Student: This site on a PaaI family thioesterase from Bacteroidota mixes greasy side chains with acidic and basic ones across a set of strands, beside a polar loop. How can a nanobody cover the greasy parts while leaving the charges satisfied?

The target is: MYLMKNIHPIVQKMLADDRMTAWLKAEVLESSPGFCRVEMVAREEMANGFGIVHGSITFALADSAIAFAANAHGRHAVSLNTSIRHLAPVKIGDRLVAEATVTTLKHRIVNVDAIILNQNGDRVADVQATGYRKKEEW

The starting nanobody is: QLQLVESGGGLVQAGGSMRLSCAASGTVSFYQMGWHRQAPGKQRELVAKIQGDNTDYDDSVKGRFTISRDNTKNTVYLQMNSLKVEDTAVYYCAAGFRLTGKFAYWGQGTQVTVSS

Modelled complex:
């Protein structure tokens, strides 16, 4: 197995069986407790007939980054609520990065903010999430 | 890990111009990019930053320095005009996270010396 620098051990465990993140062909650029950056390239099958990528793809990328940021604190964390605001269209071939940062870490609640950028540095989405922190550890 | 390498520093006379370059190992548009400087005996200070199409400058360099980037070359520039002796410092290229604004990756620095 190739170990990528900046990849937190918990995120490596999560990635091993994460079929959705693998389907996106997403790559973790950096991870640490409370932080994660994940990039992908939008593919033709992700778009409608006009070449506009479905918002569910942008959401999926953000969701992975959010989950990695939250879980890297050590305890299992699951989503309770996620809200996305789509700010600009995504086109076939766009390179996207999701940047997620934990903003609140309490005993049972974790809040995470994320943004999605394209290759021009344009912000294409804002995401806010709340997660529940289980007793179970990784 | 993003690597940053500065070049273009050296000796220049007051009133002169110089352009610094920062080559990045990754996509610069995914970051807030900045130039910091550290003069002898002083703390490192932000000089200029660029995020998307937005630029911001320290008041001491406003109107004299221009930050820019070339996304195809993944390179960031600092054009320094009307240089003053007080601009003498080691200049560092830095890359920061877009959401938090924290600069996380740093180059090794390039010396700029402005002589009177």
């Amino acid at each position: 197995m190739y170990l990528m620098k900046n990849i937190h051990p918990i995120v490596q465990k999560m990635l091993a069986d994460d079929r959705m993140t693998a389907w996106l062909k997403a790559e973790v650029l950096e991870s640490s407790p409370g932080f994660c950056r994940v990039e992908m390239v939008a593919r033709e099958e992700m778009a409608n007939g006009f070449g506009i990528v479905h918002g569910s793809i942008t959401f999926a990328l953000a969701d992975s980054a959010i989950a990695f940021a939250a879980n890297a604190h050590g305890r299992h964390a699951v989503s309770l609520n996620t809200s996305i605001r789509h700010l600009a269209p995504v086109k076939i071939g766009d390179r996207l990065v999701a940047e997620a940062t934990v903003t609140t870490l309490k005993h049972r609640i974790v809040n995470v903010d994320a943004i999605i950028l394209n290759q021009n540095g344009d912000r294409v989405a804002d995401v806010q999430a709340t997660g529940y922190r289980k007793k179970e550890e990784w | 890990q993003l690597q940053l390498v500065e070049s273009g520093g050296g000796l220049v006379q007051a009133g002169g111009s110089m352009r610094l370059s920062c080559a990045a190992s990754g996509t610069v548009s995914f970051y807030q990019m900045g130039w910091h400087r550290q003069a002898p005996g002083k703390q490192r200070e932000l000089v200029a930053k660029i995020q998307g199409d937005n630029t911001d400058y320290d008041d001491s360099v406003k109107g004299r320095f221009t930050i820019s980037r070339d996304n195809t070359k993944n390179t960031v520039y600092l054009q320094m005009n009307s240089l003053k002796v007080e601009d003498t410092a080691v200049y560092y290229c830095a890359a920061g996270f877009r959401l938090t604004g924290k600069f996380a990756y740093w180059g090794q620095g390039t010396q700029v010396t402005v002589s009177s």

Tutor: We can compare variants, bearing in mind that every structure and every change in binding comes from a model's prediction and scoring of the interface, with nothing measured. Numbering is sequential along each chain and follows no antibody scheme.

Student: Binder Tyr105, in CDR3, lies against target Glu30 and hydrogen-bonds to it. What does Tyr105Arg do?

Tutor: The modelled interaction gets weaker, and no reliable pose emerges. Arginine could in principle pair with glutamate, so opposite charge alone seems a poor substitute for the ring and its hydroxyl.

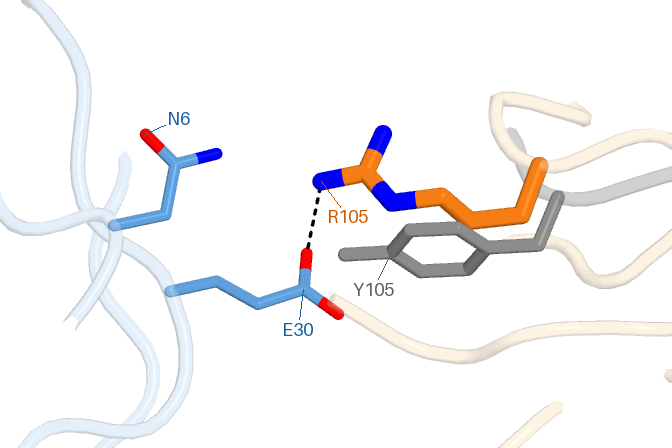
Tyr105Arg near target Asn6 and Glu30, with the old side chain gray, the new one orange and target residues blue. Each close-up shows one of several predicted models, with close polar atoms joined by dashes; the text counts only contacts that most of the models share.

Student: In CDR1, Ser29 hydrogen-bonds to the backbone of target Gln119 and touches Asn120. How about Ser29Gly?

Tutor: It comes out ahead in the prediction and becomes the running best. Gly29 only grazes the target from Leu117 to Gly121, but binder Thr27 now reaches target Gln119, binder Phe30 reaches target Leu96, and framework Arg69 hydrogen-bonds to the target's Asn120 backbone. Removing the side chain probably lets CDR1 settle closer.

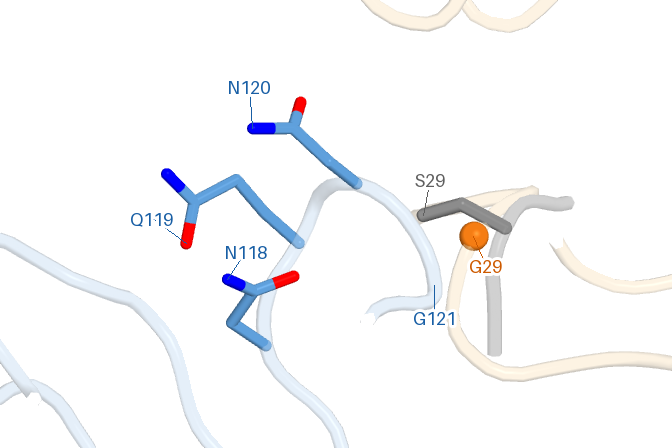
Ser29Gly beside target Asn118, Gln119, Asn120 and Gly121.

Student: Binder Tyr31, also in CDR1, rests on target Arg37. What happens with Tyr31Gln?

Tutor: The calculation strongly disfavors it and cannot place the binder with confidence. An aromatic ring offers arginine a broad, flat face, which glutamine presumably cannot match.

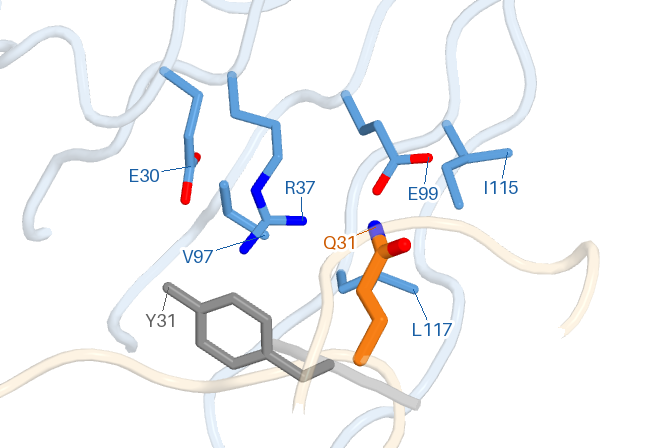
Tyr31Gln, overlaid on the earlier pose, near target Glu30, Arg37 and Glu99.

Student: Back at the tyrosine touching target Glu30, what about Tyr105Val?

Tutor: That variant is far inferior by the score, with no dependable pose. Valine is probably too short to cover Glu30, and its side chain cannot donate a hydrogen bond.

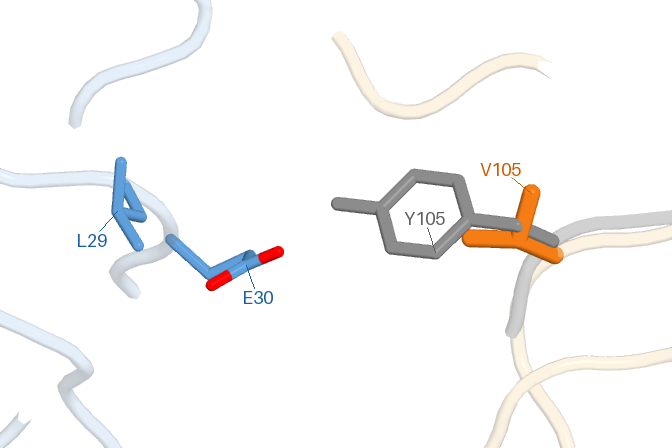
Tyr105Val with target Leu29 and Glu30.

Student: Phe30 in CDR1 nestles among target Arg95, Leu96, Val97, Asn118 and Gln119, while its backbone bonds to Arg37. And Phe30Ser?

Tutor: It comes out behind in the prediction. Ser30 hydrogen-bonds to target Arg37 and touches Val97 and Leu117, but loses the ring's other contacts. It likely covers too little of this patch.

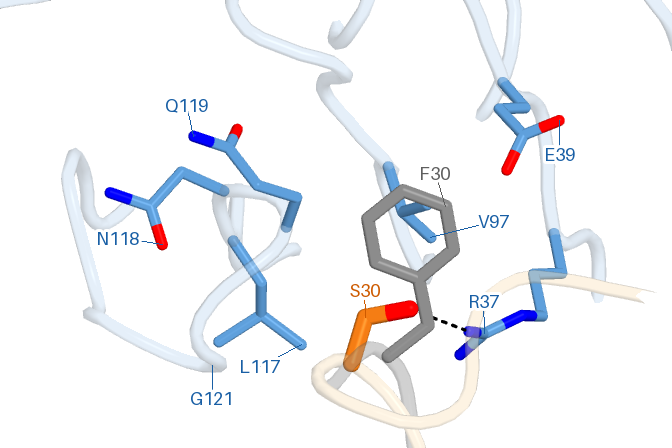
Phe30Ser among target Arg37, Val97, Leu117 and their neighbors.

Student: Take that same phenylalanine together with CDR3 Arg98, which lies on target Ile115 and Leu117, bonds to the Gly121 backbone, and uses its own backbone to bond to Glu99. What does Phe30Ile + Arg98Ser give?

Tutor: The score is about level, so neither mutation is kept. Both positions retain the bonds from their own backbones, but their packing shrinks to binder Ile30 on target Val97. Meanwhile binder Gly29 and Gln51 gain hydrogen bonds to the target's Gly121 backbone, and binder Tyr31 gains one to target Glu30. These may offset the losses, though the mutations' separate effects are unknown.

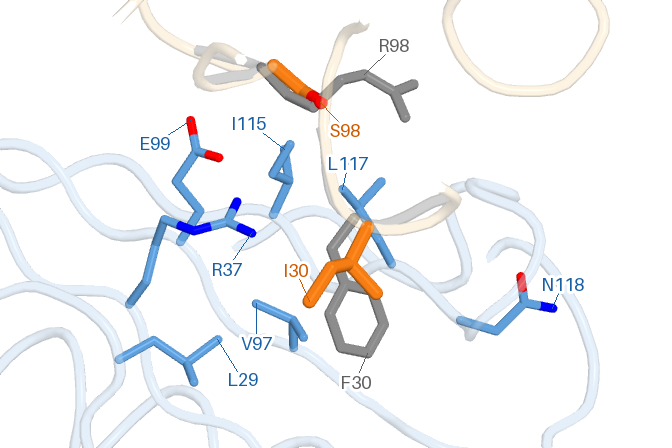
Phe30Ile + Arg98Ser with target Arg37, Val97, Glu99, Ile115 and Leu117.

Student: What of Tyr31Ala + Tyr105Gly, at the rings that meet target Arg37 and Glu30?

Tutor: The pair is predicted to be very harmful, leaving the pose uncertain. Losing both rings plausibly strips the cover from those charged residues, in line with the single mutations.

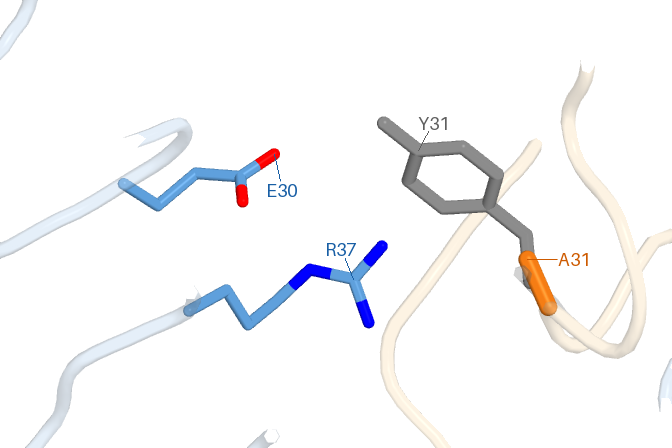
Tyr31Ala, overlaid on the earlier pose, with target Glu30 and Arg37.

Student: Binder Gly29 skims the target loop around Asn120, and binder Tyr105 bonds to target Glu30. How does Gly29Asp + Tyr105Asp fare?

Tutor: The modelled interaction gets much weaker, and no trustworthy arrangement appears. Binder Asp105 may repel target Glu30, and binder Asp29 may crowd the loop, but the blame cannot be divided.

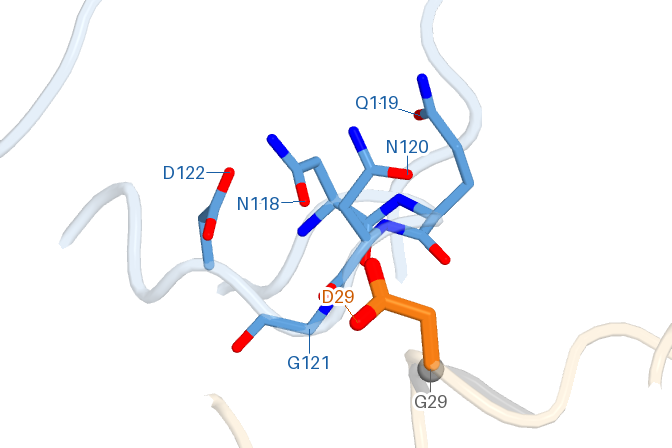
Gly29Asp, overlaid on the earlier pose, beside target Asn118 through Asp122.

Student: Phe97 in CDR3 sits against target Glu30, Phe35 and Arg37. What does Phe97Met change?

Tutor: It falls far behind in the prediction, with no settled pose. Methionine is also hydrophobic, which suggests that the flat ring matters next to the target's phenylalanine and arginine.

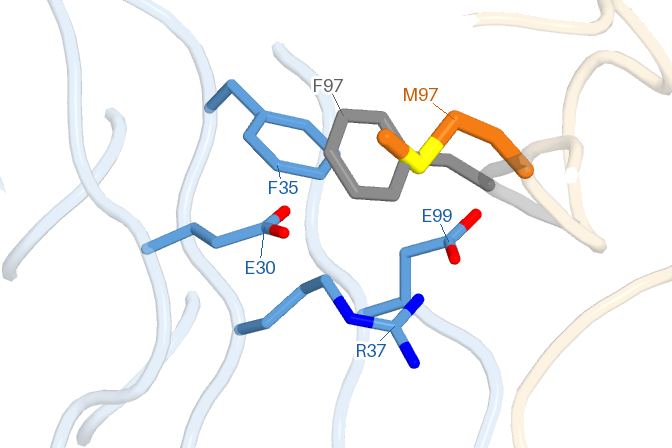
Phe97Met with target Glu30, Phe35, Arg37 and Glu99.

Student: And Phe30Met, at the ring lying by target Arg95 and Val97?

Tutor: It is heavily disfavored by the calculation, and its placement is unreliable. The contacts don't explain why methionine fares worse here than serine.

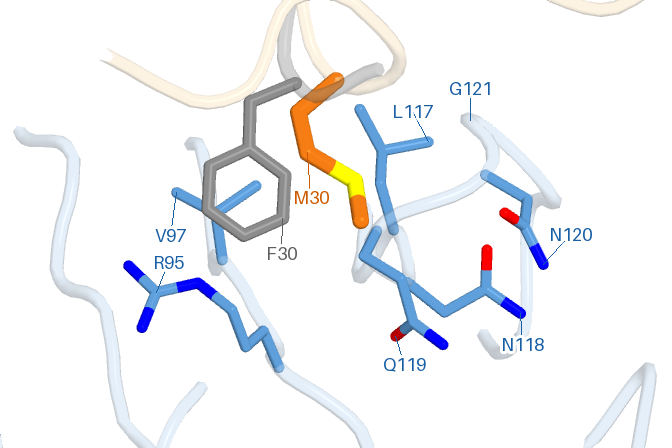
Phe30Met, overlaid on the earlier pose, near target Arg95, Val97 and Leu117 through Gly121.

Student: Thr27 in CDR1 hydrogen-bonds to target Arg95 and touches Gln119. What about Thr27Ala?

Tutor: It is inferior by the score. Ala27 hardly reaches target Arg95, and binder Phe30 trades target Leu96 for Leu117. The missing hydroxyl, a partner for the arginine, is the likely cost.

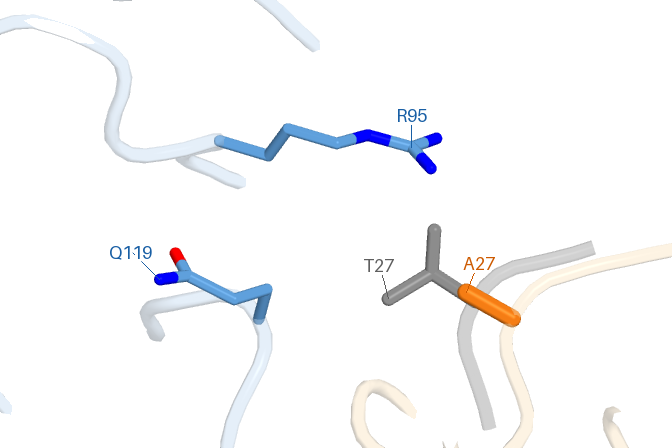
Thr27Ala with target Arg95 and Gln119.

Student: Leu99 in CDR3 contacts target Glu99, Thr101 and Ile115, and its backbone bonds to that glutamate. How does Leu99Pro do?

Tutor: The modelled interaction becomes far weaker, without a credible pose. Proline has no backbone NH to offer the carboxylate, and it may also bend the loop and forfeit leucine's packing.

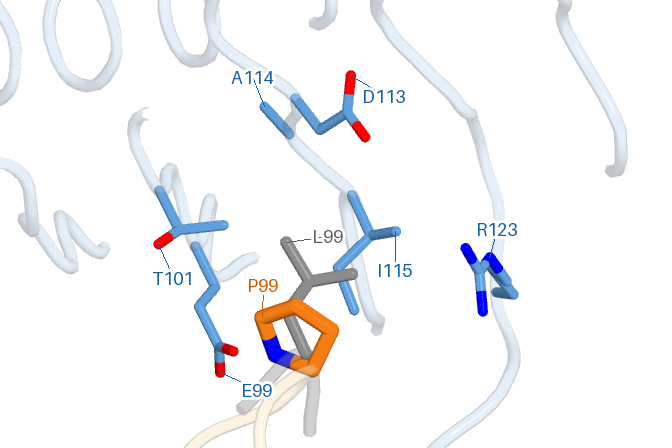
Leu99Pro, overlaid on the earlier pose, near target Glu99, Thr101 and Ile115.

Student: Binder Arg98 still lies over target Ile115 and Leu117, with bonds to Glu99 and Gly121. What happens with Arg98Phe?

Tutor: The calculation favors it, so it joins Ser29Gly in the running best. Phe98 keeps the backbone bond to target Glu99 and rests on Leu117, giving up the Gly121 bond and the Ile115 contact. Binder Tyr31 also gains a hydrogen bond to target Glu30. A nonpolar ring may suit this greasy spot better than a charged or small polar side chain.

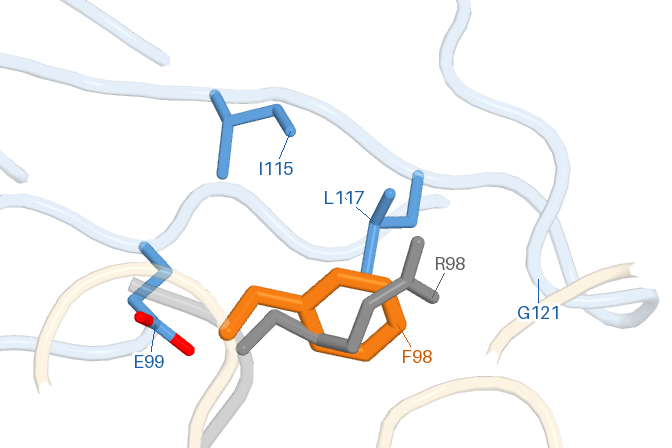
Arg98Phe with target Glu99, Ile115, Leu117 and Gly121.

Student: With binder Tyr31 on target Glu30 and Arg37, and binder Phe98 on target Leu117, what does Tyr31Asp + Phe98Val do?

Tutor: It comes out far behind in the prediction, and the binder's position is unresolved. Aspartate replaces a ring with a negative charge near target Glu30, while valine offers less surface for packing. Either or both could be responsible.

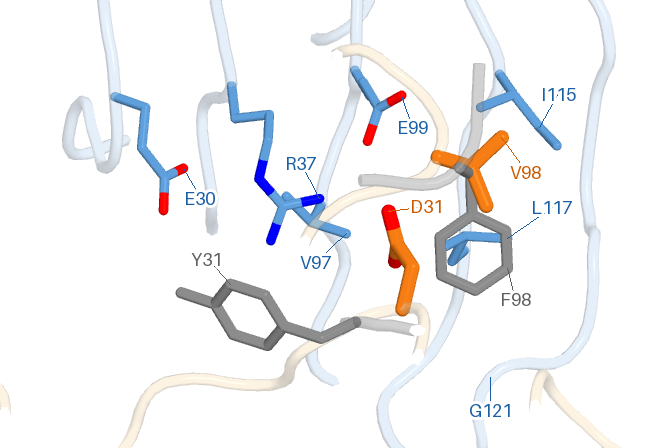
Tyr31Asp + Phe98Val, overlaid on the earlier pose, near target Glu30, Arg37, Ile115 and Leu117.

Student: Phe103 in CDR3 has no consistent contact with the target. And Phe103Tyr?

Tutor: It is predicted to be harmless but brings no clear gain, so the running best stays. Tyr103 finds no lasting target partner either, although binder Gln51 picks up a hydrogen bond to the target's Gly121 backbone.

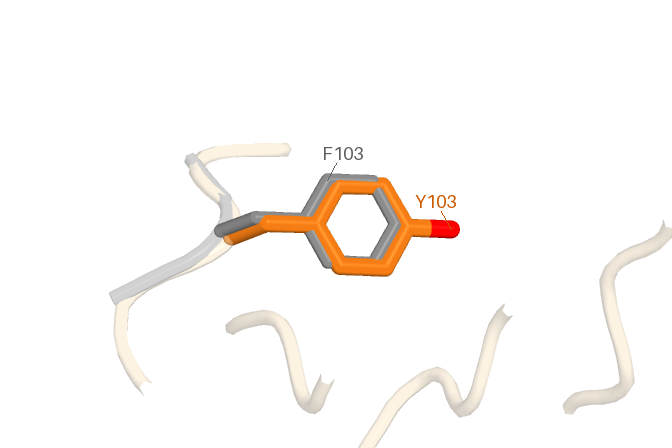
Phe103Tyr, with no target residue close enough to be drawn.

Student: In the running best, neither Gln32 in CDR1 nor Gln51 in CDR2 touches the target steadily. What about Gln32Ile + Gln51Ala?

Tutor: That variant is superior by the score, and both mutations are kept. Neither new residue makes a stable target contact, so the contacts don't explain the gain. An effect on loop shape is possible, and neither mutation can be credited alone.

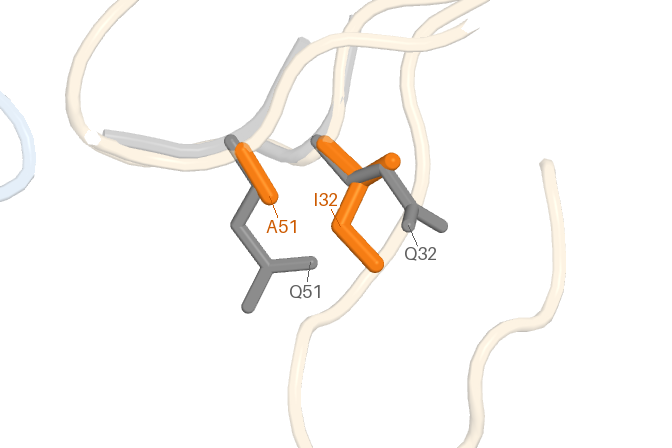
Gln32Ile + Gln51Ala, with no target residue close enough to be drawn.

Student: Which design is best overall?

Tutor: The one carrying Ser29Gly + Gln32Ile + Gln51Ala + Arg98Phe. It is far ahead of the start in the prediction, with a confidently modelled interface.

Its sequence is: QLQLVESGGGLVQAGGSMRLSCAASGTVGFYIMGWHRQAPGKQRELVAKIAGDNTDYDDSVKGRFTISRDNTKNTVYLQMNSLKVEDTAVYYCAAGFFLTGKFAYWGQGTQVTVSS

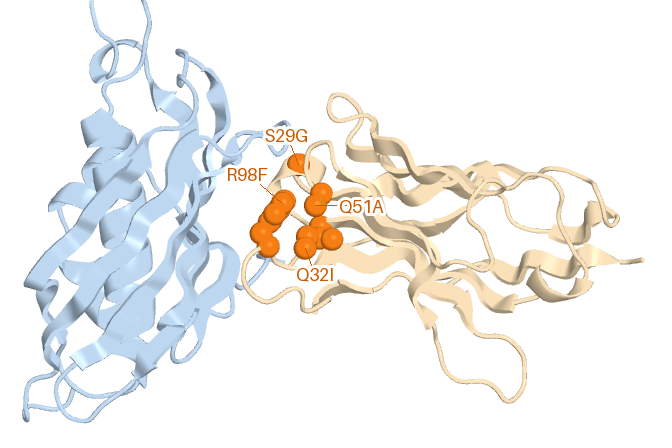
The whole final complex, with the target pale blue, the binder pale orange and side chains that differ from the start as orange spheres.

Student: So what does this target want from a binder?

Tutor: The predictions favor aromatic rings laid across its mixed surface. Binder Tyr31, Phe97 and Tyr105 together cover target Glu30, Phe35 and Arg37, with both tyrosines hydrogen-bonding to the glutamate. Binder Phe30 covers the patch around target Arg95 and Val97, while binder Phe98 and Leu99 bring nonpolar bulk to the region of target Ile115 and Leu117 and bond through their backbones to Glu99.

They also favor a hydrogen-bonding threonine at binder position 27, glycine at 29 next to the target loop, and Ile32 with Ala51 as a pair. They argue against proline at binder position 99, against trading the rings at 30 or 97 for methionine, and against small or charged replacements for the two tyrosines, even where the new charge looks complementary.